# A minibinder against the RelE toxin of Methanosphaera cuniculi

The starting design is a 63-residue minibinder with an N-terminal loop and two helices, set against the addiction module toxin RelE. All structures here are predictions, and each verdict on binding comes from scoring those models rather than from measurement.

Target: MVKNTENYSFRYDEQFCKEFNKIIKKRKCPSLKEDFELFKKDIIDDFDEGKLPKKYHRIAGLDSCVTVPAFIVKDFRCHGIKRGKKSGFRIVFLLLDSEVFYFTEIYYKGNKEIEDKERINKLFRNRRK

Starting binder: NNRPKTNEDQLPIVQRLLARARRGLKEARESGKGTPREIRKLEREIRQYSAIVKMTKEDIANQ

Backbone model:
């Protein structure tokens, strides 16, 4: 069955972009650009089919104003490093309107233990008005 | 309030999204006014939100 991928889009938080570029600049994941493009295709397929493999984890503990599902991916693969299959990078995104993947954060688990929930909360707090 | 960092707060949000998508699909089909694109989007929402509800319930059961 041919999938209709033209309805999906990707958006990127400004801080996500800075983090992404810093990983590239520091050569912490030399293949990051290519791996992330493959990852974006996987997200579309997984969510369009409604078959969410265990690599997606829900983010709990968000403010009640956050009315969309948020996810963290803990098994992102960086094929250009020698640490094997799991790179230690975490990618955080929101699913908006079933069609938009909004990336909020990318970080290395060795540098921080949990994702920045306040970054997500702030996106929704001011929308009440 | 120091509520548990759990999935109980997240379940009603996704259940509401799922219920809205199901109602929307029923209305689009019964009225005859739903475009093919609108119907495909509603079907996609039901698939996505159903899977997310399942994930959330499993997390609650395992906490």
């Amino acid at each position: 069955m041919v999938k209709n991928t033209e309805n999906y889009s990707f958006r990127y938080d400004e801080q996500f972009c800075k983090e992404f570029n810093k990983i590239i600049k520091k050569r912490k994941c030399p293949s990051l650009k290519e791996d992330f493009e493959l990852f974006k295709k996987d997200i579309i397929d997984d969510f369009d089919e409604g078959k969410l493999p265990k690599k997606y984890h829900r983010i709990a503990g968000l403010d009640s104003c956050v009315t969309v599902p948020a996810f963290i991916v803990k098994d992102f693969r960086c094929h250009g490093i020698k640490r094997g299959k799991k790179s230690g990078f975490r990618i955080v995104f929101l699913l908006l309107d079933s069609e938009v993947f909004y990336f909020t954060e990318i970080y290395y688990k060795g540098n921080k233990e949990i994702e920045d929930k306040e970054r997500i909360n702030k996106l929704f707090r001011n929308r009440r008005k | 309030n120091n509520r548990p960092k759990t999935n109980e707060d997240q379940l009603p949000i996704v259940q509401r999204l799922l219920a809205r998508a199901r109602r929307g699909l029923k209305e689009a089909r019964e009225s005859g006014k739903g475009t093919p694109r609108e119907i495909r989007k509603l079907e996609r929402e039901i698939r996505q939100y159903s899977a997310i509800v399942k994930m959330t319930k499993e997390d609650i059961a395992n906490q």

Helix 2 makes most of the contacts. Its R44 and R47 form salt bridges with target E99 and D48, respectively, while A51, I52 and M55 lie across a patch including target L52, Y56, R58 and F71. From helix 1, I13 and L17 rest on target T67 and P69. Every mutation below is in the binder, and each mutant is compared with the baseline, the best design up to that point.

## The N-terminal loop and the two helices

The first mutant is K5L, at a loop lysine that only grazes target A60. The predicted effect is neutral, so the baseline stays. L5 makes backbone hydrogen bonds with target G61 and L62 and lies against D63 and S64, but these contacts bring no clear benefit here.

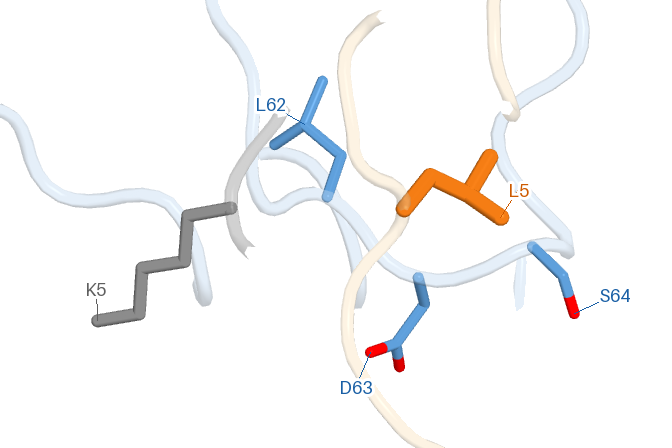
K5L near target L62, D63 and S64, with the old binder overlaid on the new pose; old side chains are gray, new ones orange and target residues blue. The close-ups each come from a single predicted structure, whose polar contacts are dashed; a bond that most other predictions lack is treated as absent in the text.

R44M and T56I come together. R44 touches target Y8 and pairs with E99, while T56 hydrogen-bonds to target R58. This mutant ranks far worse. M44 still meets target E99 and I56 still meets R58, but the salt bridge and hydrogen bond are gone. Both sites may need polar partners, though their contributions cannot be separated.

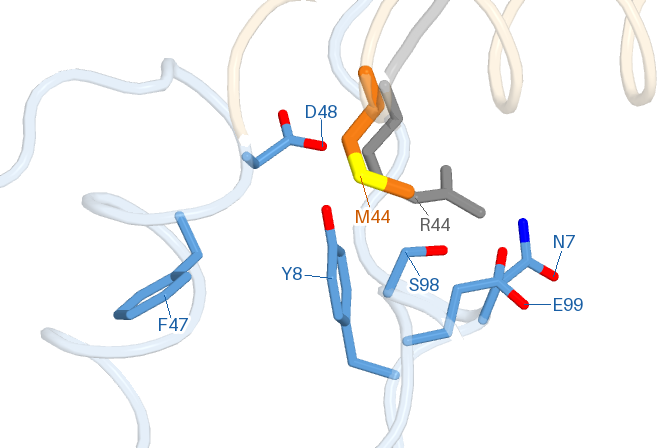
R44M with target Y8, D48, S98 and E99.

R16Q changes a helix 1 arginine that has no persistent target contact. The ranking is essentially unchanged, and R16 stays. Glutamine finds no partner either, which probably explains the indifference.

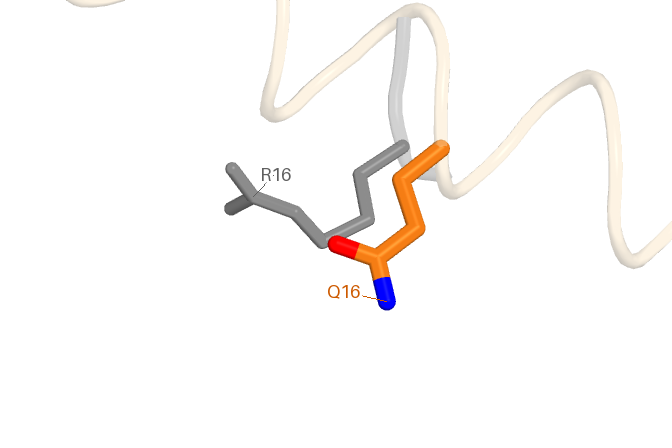
R16Q, with no target residue close enough to draw.

Next, K5L is paired with L17K, replacing the lysine near target A60 and the leucine resting on target P69. The predicted effect is positive, and both mutations enter the baseline. L5 again bonds to the backbone of target G61 and L62, while K17 hydrogen-bonds to the backbone of target T67. Since K5L alone is neutral, L17K likely makes the difference, by itself or with L5. Lysine's long chain suits reaching an exposed carbonyl, to which leucine's side chain cannot donate a hydrogen bond.

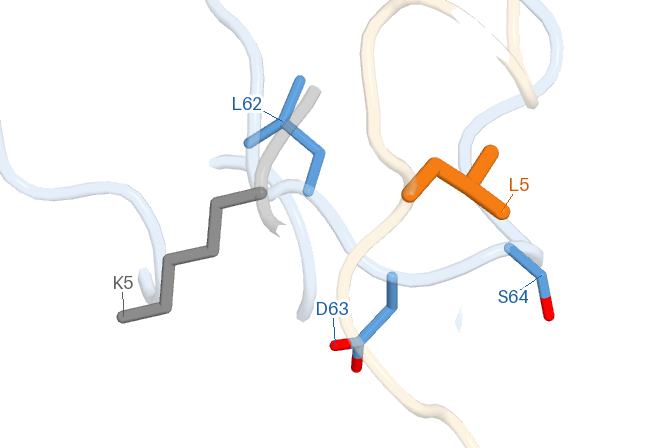
K5L beside target L62, D63 and S64, with the old binder overlaid on the new pose.

## Positions 44 and 48 and the loop contact

R44Q and Q48L alter neighboring turns of helix 2. R44 lies against target N7 and Y8 and pairs with E99; Q48 touches target F47 and hydrogen-bonds to S98. The pair ranks worse and is dropped. Q44 now touches target D48, and L48 reaches target L95 but loses the hydrogen bonds. Neither binder R44's former salt bridge nor that of R47 survives, and the added nonpolar contact apparently cannot compensate.

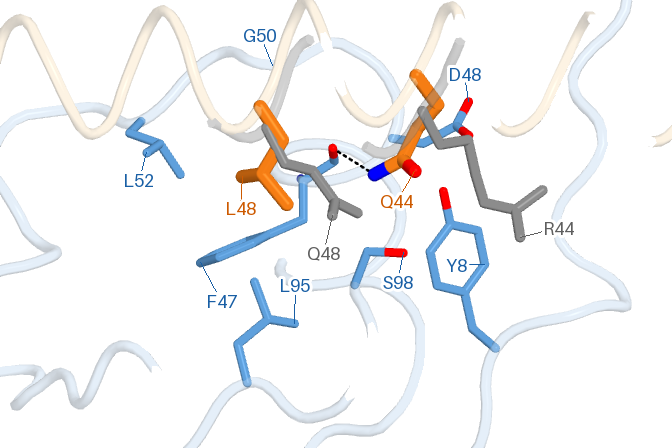
Q48L and R44Q among target Y8, F47, D48, L95 and S98.

L5M replaces the leucine that touches target S64 and bonds through its backbone to G61 and L62. It ranks better and becomes the baseline. M5 keeps those contacts and adds target D63. A flexible, unbranched side chain may follow this loop more closely, although leucine also reaches D63 in the first mutant, so the explanation is tentative.

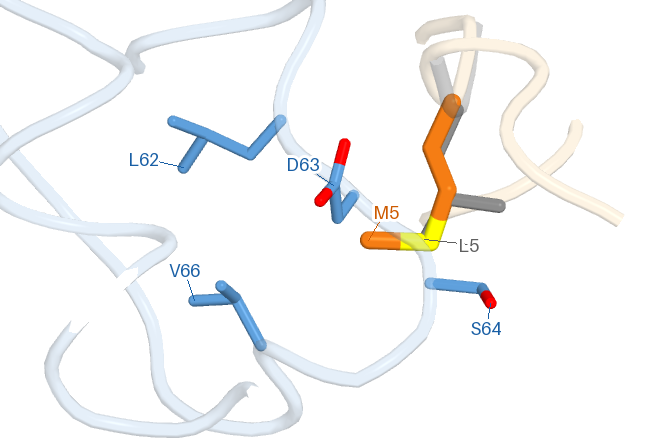
L5M against target L62, D63, S64 and V66.

N2K and Q48Y follow. N2 only brushes target D63, while Q48 touches target F47 and bonds to the S98 backbone. Here the predicted effect is positive, and both are carried forward. K2 has no lasting contact, but Y48 lies against target F47, L95 and E99 and hydrogen-bonds to E99. Binder K17 also gains a salt bridge with target D97. Tyrosine plausibly suits this mixed site by offering both a ring and a hydroxyl, though Q48Y is not tested alone.

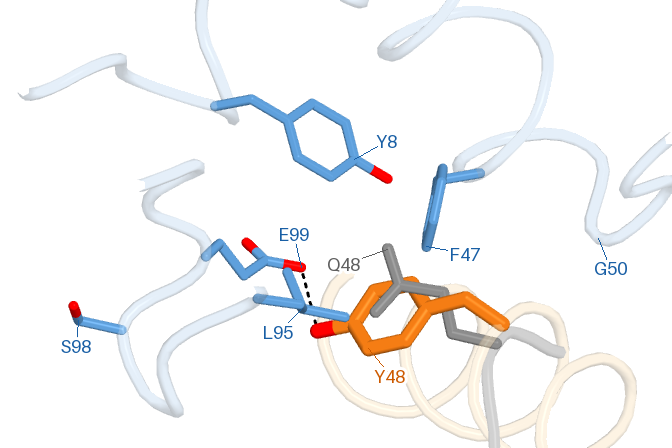
Q48Y with target F47, L95, S98 and E99.

## Along helix 2 and its neighbors

I13V shortens the residue resting on target T67, and R47K replaces an arginine that touches target E49 and engages D48 through both a salt bridge and a backbone hydrogen bond. The mutant ranks far worse, with no reliable binding mode predicted. Valine has less reach, and lysine lacks arginine's broad hydrogen-bonding group, so either could be responsible.

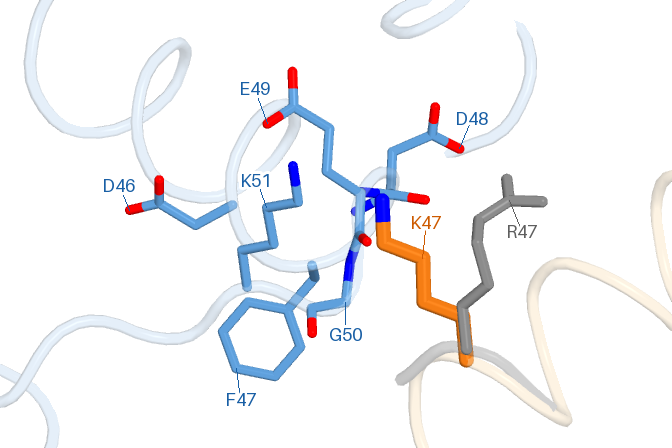
R47K near target D48 and E49, with the mutant overlaid on the earlier pose.

K41Y and D59Q change a lysine lying against target E99 and an aspartate at the fringe of target R58. The result is about level with the baseline, which is retained. Y41 still touches target E99, and Q59 meets target H57 and bonds to the R58 backbone. Binder M5 loses its packing against target L62, so gains and losses may cancel.

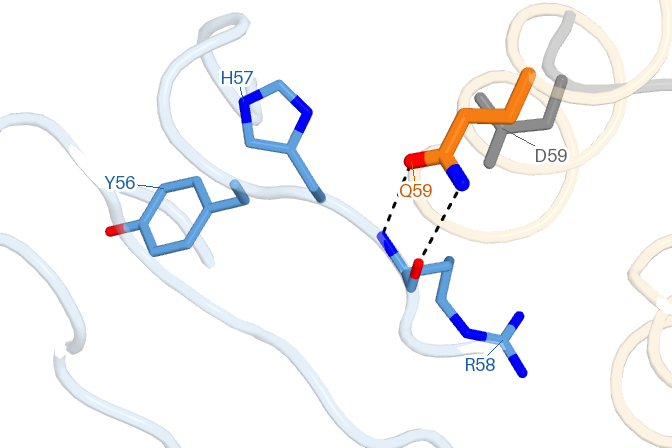
D59Q beside target Y56, H57 and R58.

R44E reverses the charge of the arginine that touches target N7 and Y8 and pairs with E99. The predicted effect is strongly negative, and the model no longer places the binder with confidence. This single mutation would put a carboxylate near target E99 and D48, likely turning attraction into repulsion.

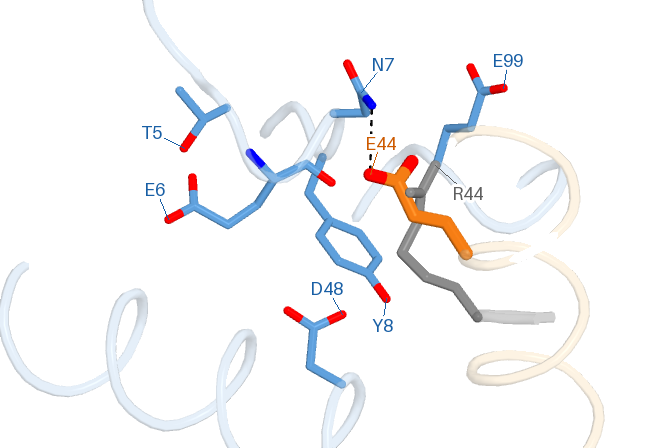
R44E with target N7, Y8, D48 and E99.

P4A removes the proline resting on target G61, while R44Q removes the charge paired with target E99. Together they rank far worse and yield no dependable placement. Losing the salt bridge fits the other results at position 44. Alanine may also loosen the loop, but its share is unknown.

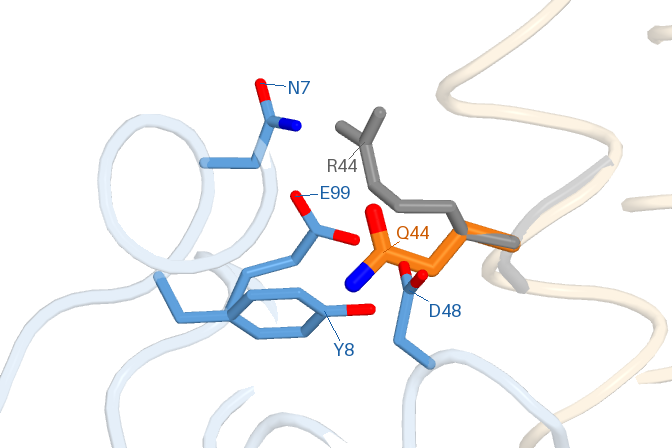
R44Q near target N7, Y8, D48 and E99, with the mutant overlaid on the earlier pose.

## The edges of the interface

R3Y and Y49I involve an arginine with no stable target contact and a tyrosine that just skims target L95 and D97. The predicted effect is strongly negative, leaving the binder's position uncertain. The old contacts do not explain so large a drop.

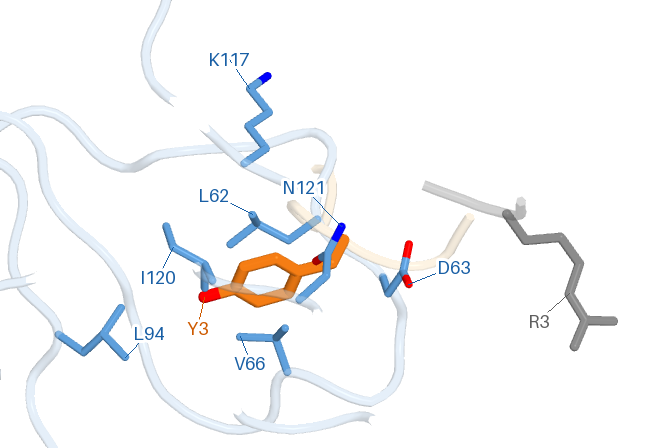
R3Y near target L62, D63 and V66, with the mutant overlaid on the earlier pose.

Q10I comes with K41M. Q10 lightly contacts target R58, I59, A60 and L62, and K41 lies against target E99. This combination ranks far worse, without a trustworthy docked model. K41 is replaced without penalty in the K41Y/D59Q mutant, so suspicion leans toward a branched, nonpolar residue at position 10, though neither mutation is isolated.

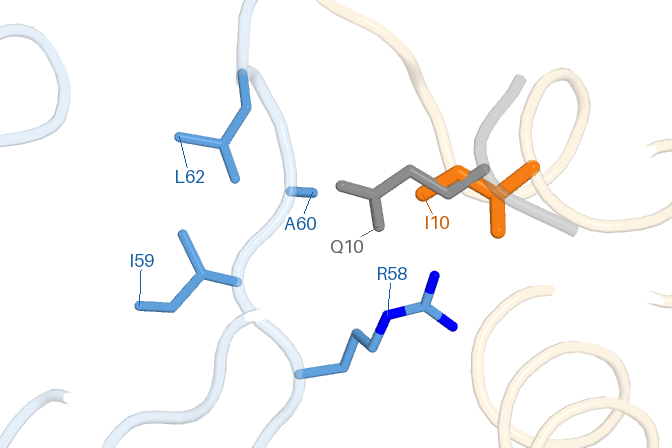
Q10I with target R58, I59, A60 and L62.

Q10E and R47N alter that same lightly engaged glutamine and the arginine paired with target D48. The predicted effect is again strongly negative. The binder shifts, neither new residue keeps a regular contact, and binder K17 loses its salt bridge with target D97. Asparagine is probably too short and lacks the charge to replace R47, but E10 may contribute.

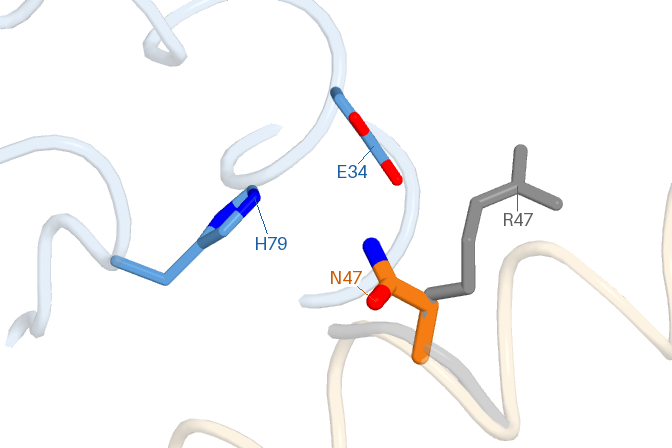
R47N with target E34 and H79, the old binder overlaid on the new pose.

Q10R is combined with Y48M, replacing the glutamine near target R58 and the tyrosine that touches target F47 and L95 and bonds to E99. They rank far worse. R10 gains hydrogen bonds to the backbone of target L62 and V66, while M48 touches target Y8, F47 and S98 but gives up L95 and E99. Binder M5 loses its packing on target L62, and K17 its salt bridge. Losing the tyrosine could be costly, or R10 could be disturbing its neighbors.

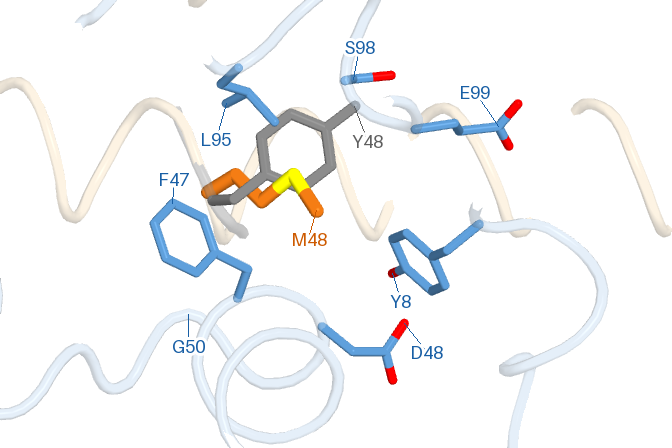
Y48M among target Y8, F47, L95, S98 and E99.

## The hydrophobic patch, the loop and the acidic site

K17R and M55F change the lysine bonded to target T67 and D97 and the methionine spread across target L52, Y56, H57, R58 and F71. The mutant ranks far worse, and no convincing complex emerges. A rigid ring may not fit where methionine bends, or arginine may not reproduce lysine's geometry.

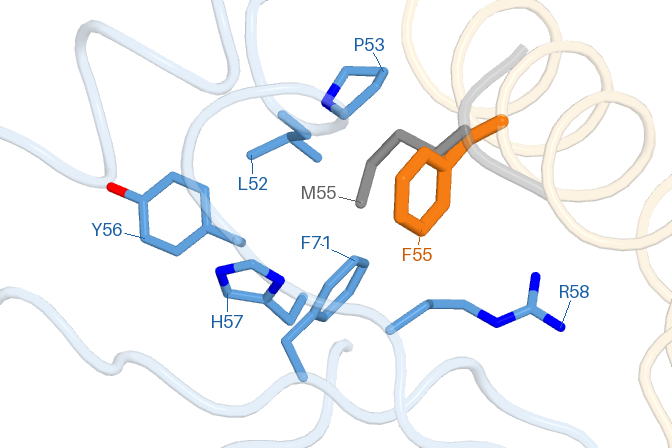
M55F with target L52, Y56, H57, R58 and F71.

K2N and M5K restore two starting residues. K2 has no consistent partner, whereas M5 runs along target G61 to S64. The predicted effect is strongly negative, with no well-defined binding mode. Losing methionine's packing is a plausible cause, but the starting design docks with both N2 and K5, so the damage seems to depend on the surrounding sequence.

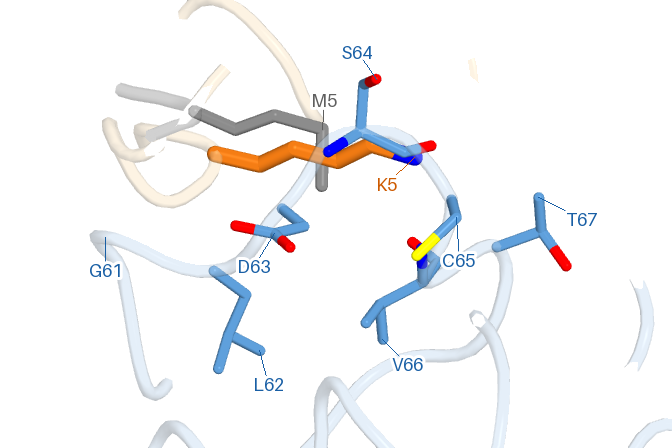
M5K near target G61, L62, D63 and S64, with the mutant overlaid on the earlier pose.

R44H puts histidine in place of the arginine contacting target N7, Y8 and E99. It ranks far worse and cannot be placed reliably. Histidine is shorter and mostly uncharged at neutral pH, so it probably cannot sustain the salt bridge.

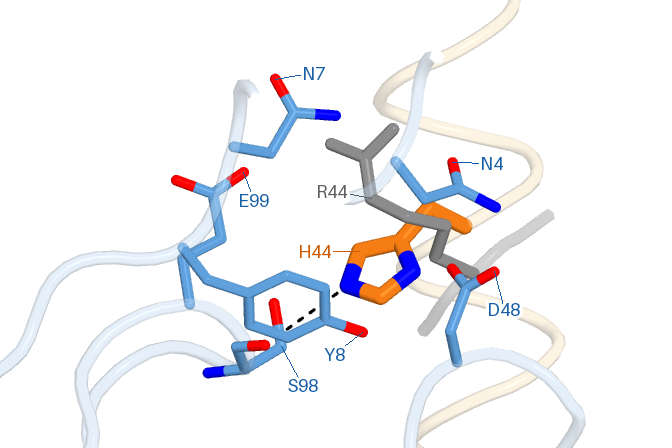
R44H with target N7, Y8, D48 and E99.

## What this target wants from a binder

The best design carries N2K, K5M, L17K and Q48Y. It ranks far better than the start, and its interface is predicted with confidence.

Final binder: NKRPMTNEDQLPIVQRKLARARRGLKEARESGKGTPREIRKLEREIRYYSAIVKMTKEDIANQ

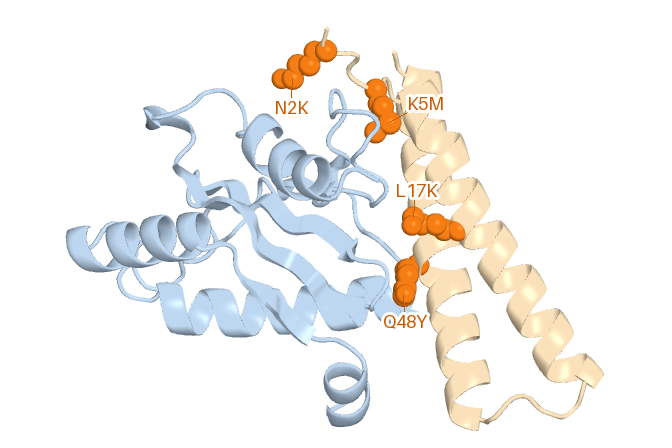
The final complex, with the target pale blue, the binder pale orange and the side chains that differ from the start as orange spheres.

The predictions favor long, positively charged side chains facing the target's acidic residues: binder R44 at E99, R47 at D48, and K17 at D97 and the T67 backbone. The evidence is firmest for R44, where two single mutations each rank far worse; support for R47 and K17 comes from paired mutations.

Between these charges, the favored design puts tyrosine at position 48, covering target F47 and L95 while bonding to E99. Binder A51, I52 and M55 supply nonpolar packing across target L52, P69 and F71, and I13 rests on target T67. Binder T56 and E58 add polar links to target R58 and K54, respectively. In the loop, methionine is preferred to leucine at position 5, with its backbone bonded to target G61 and L62.

The models argue against acidic or neutral replacements for R44. They also counsel caution with conservative-looking swaps at positions 13, 17, 47 and 55, and with lightly engaged residues such as Q10 and Y49, although all those warnings come from double mutants. Extra contacts alone do not ensure better predicted binding, especially when established salt bridges are lost along the way.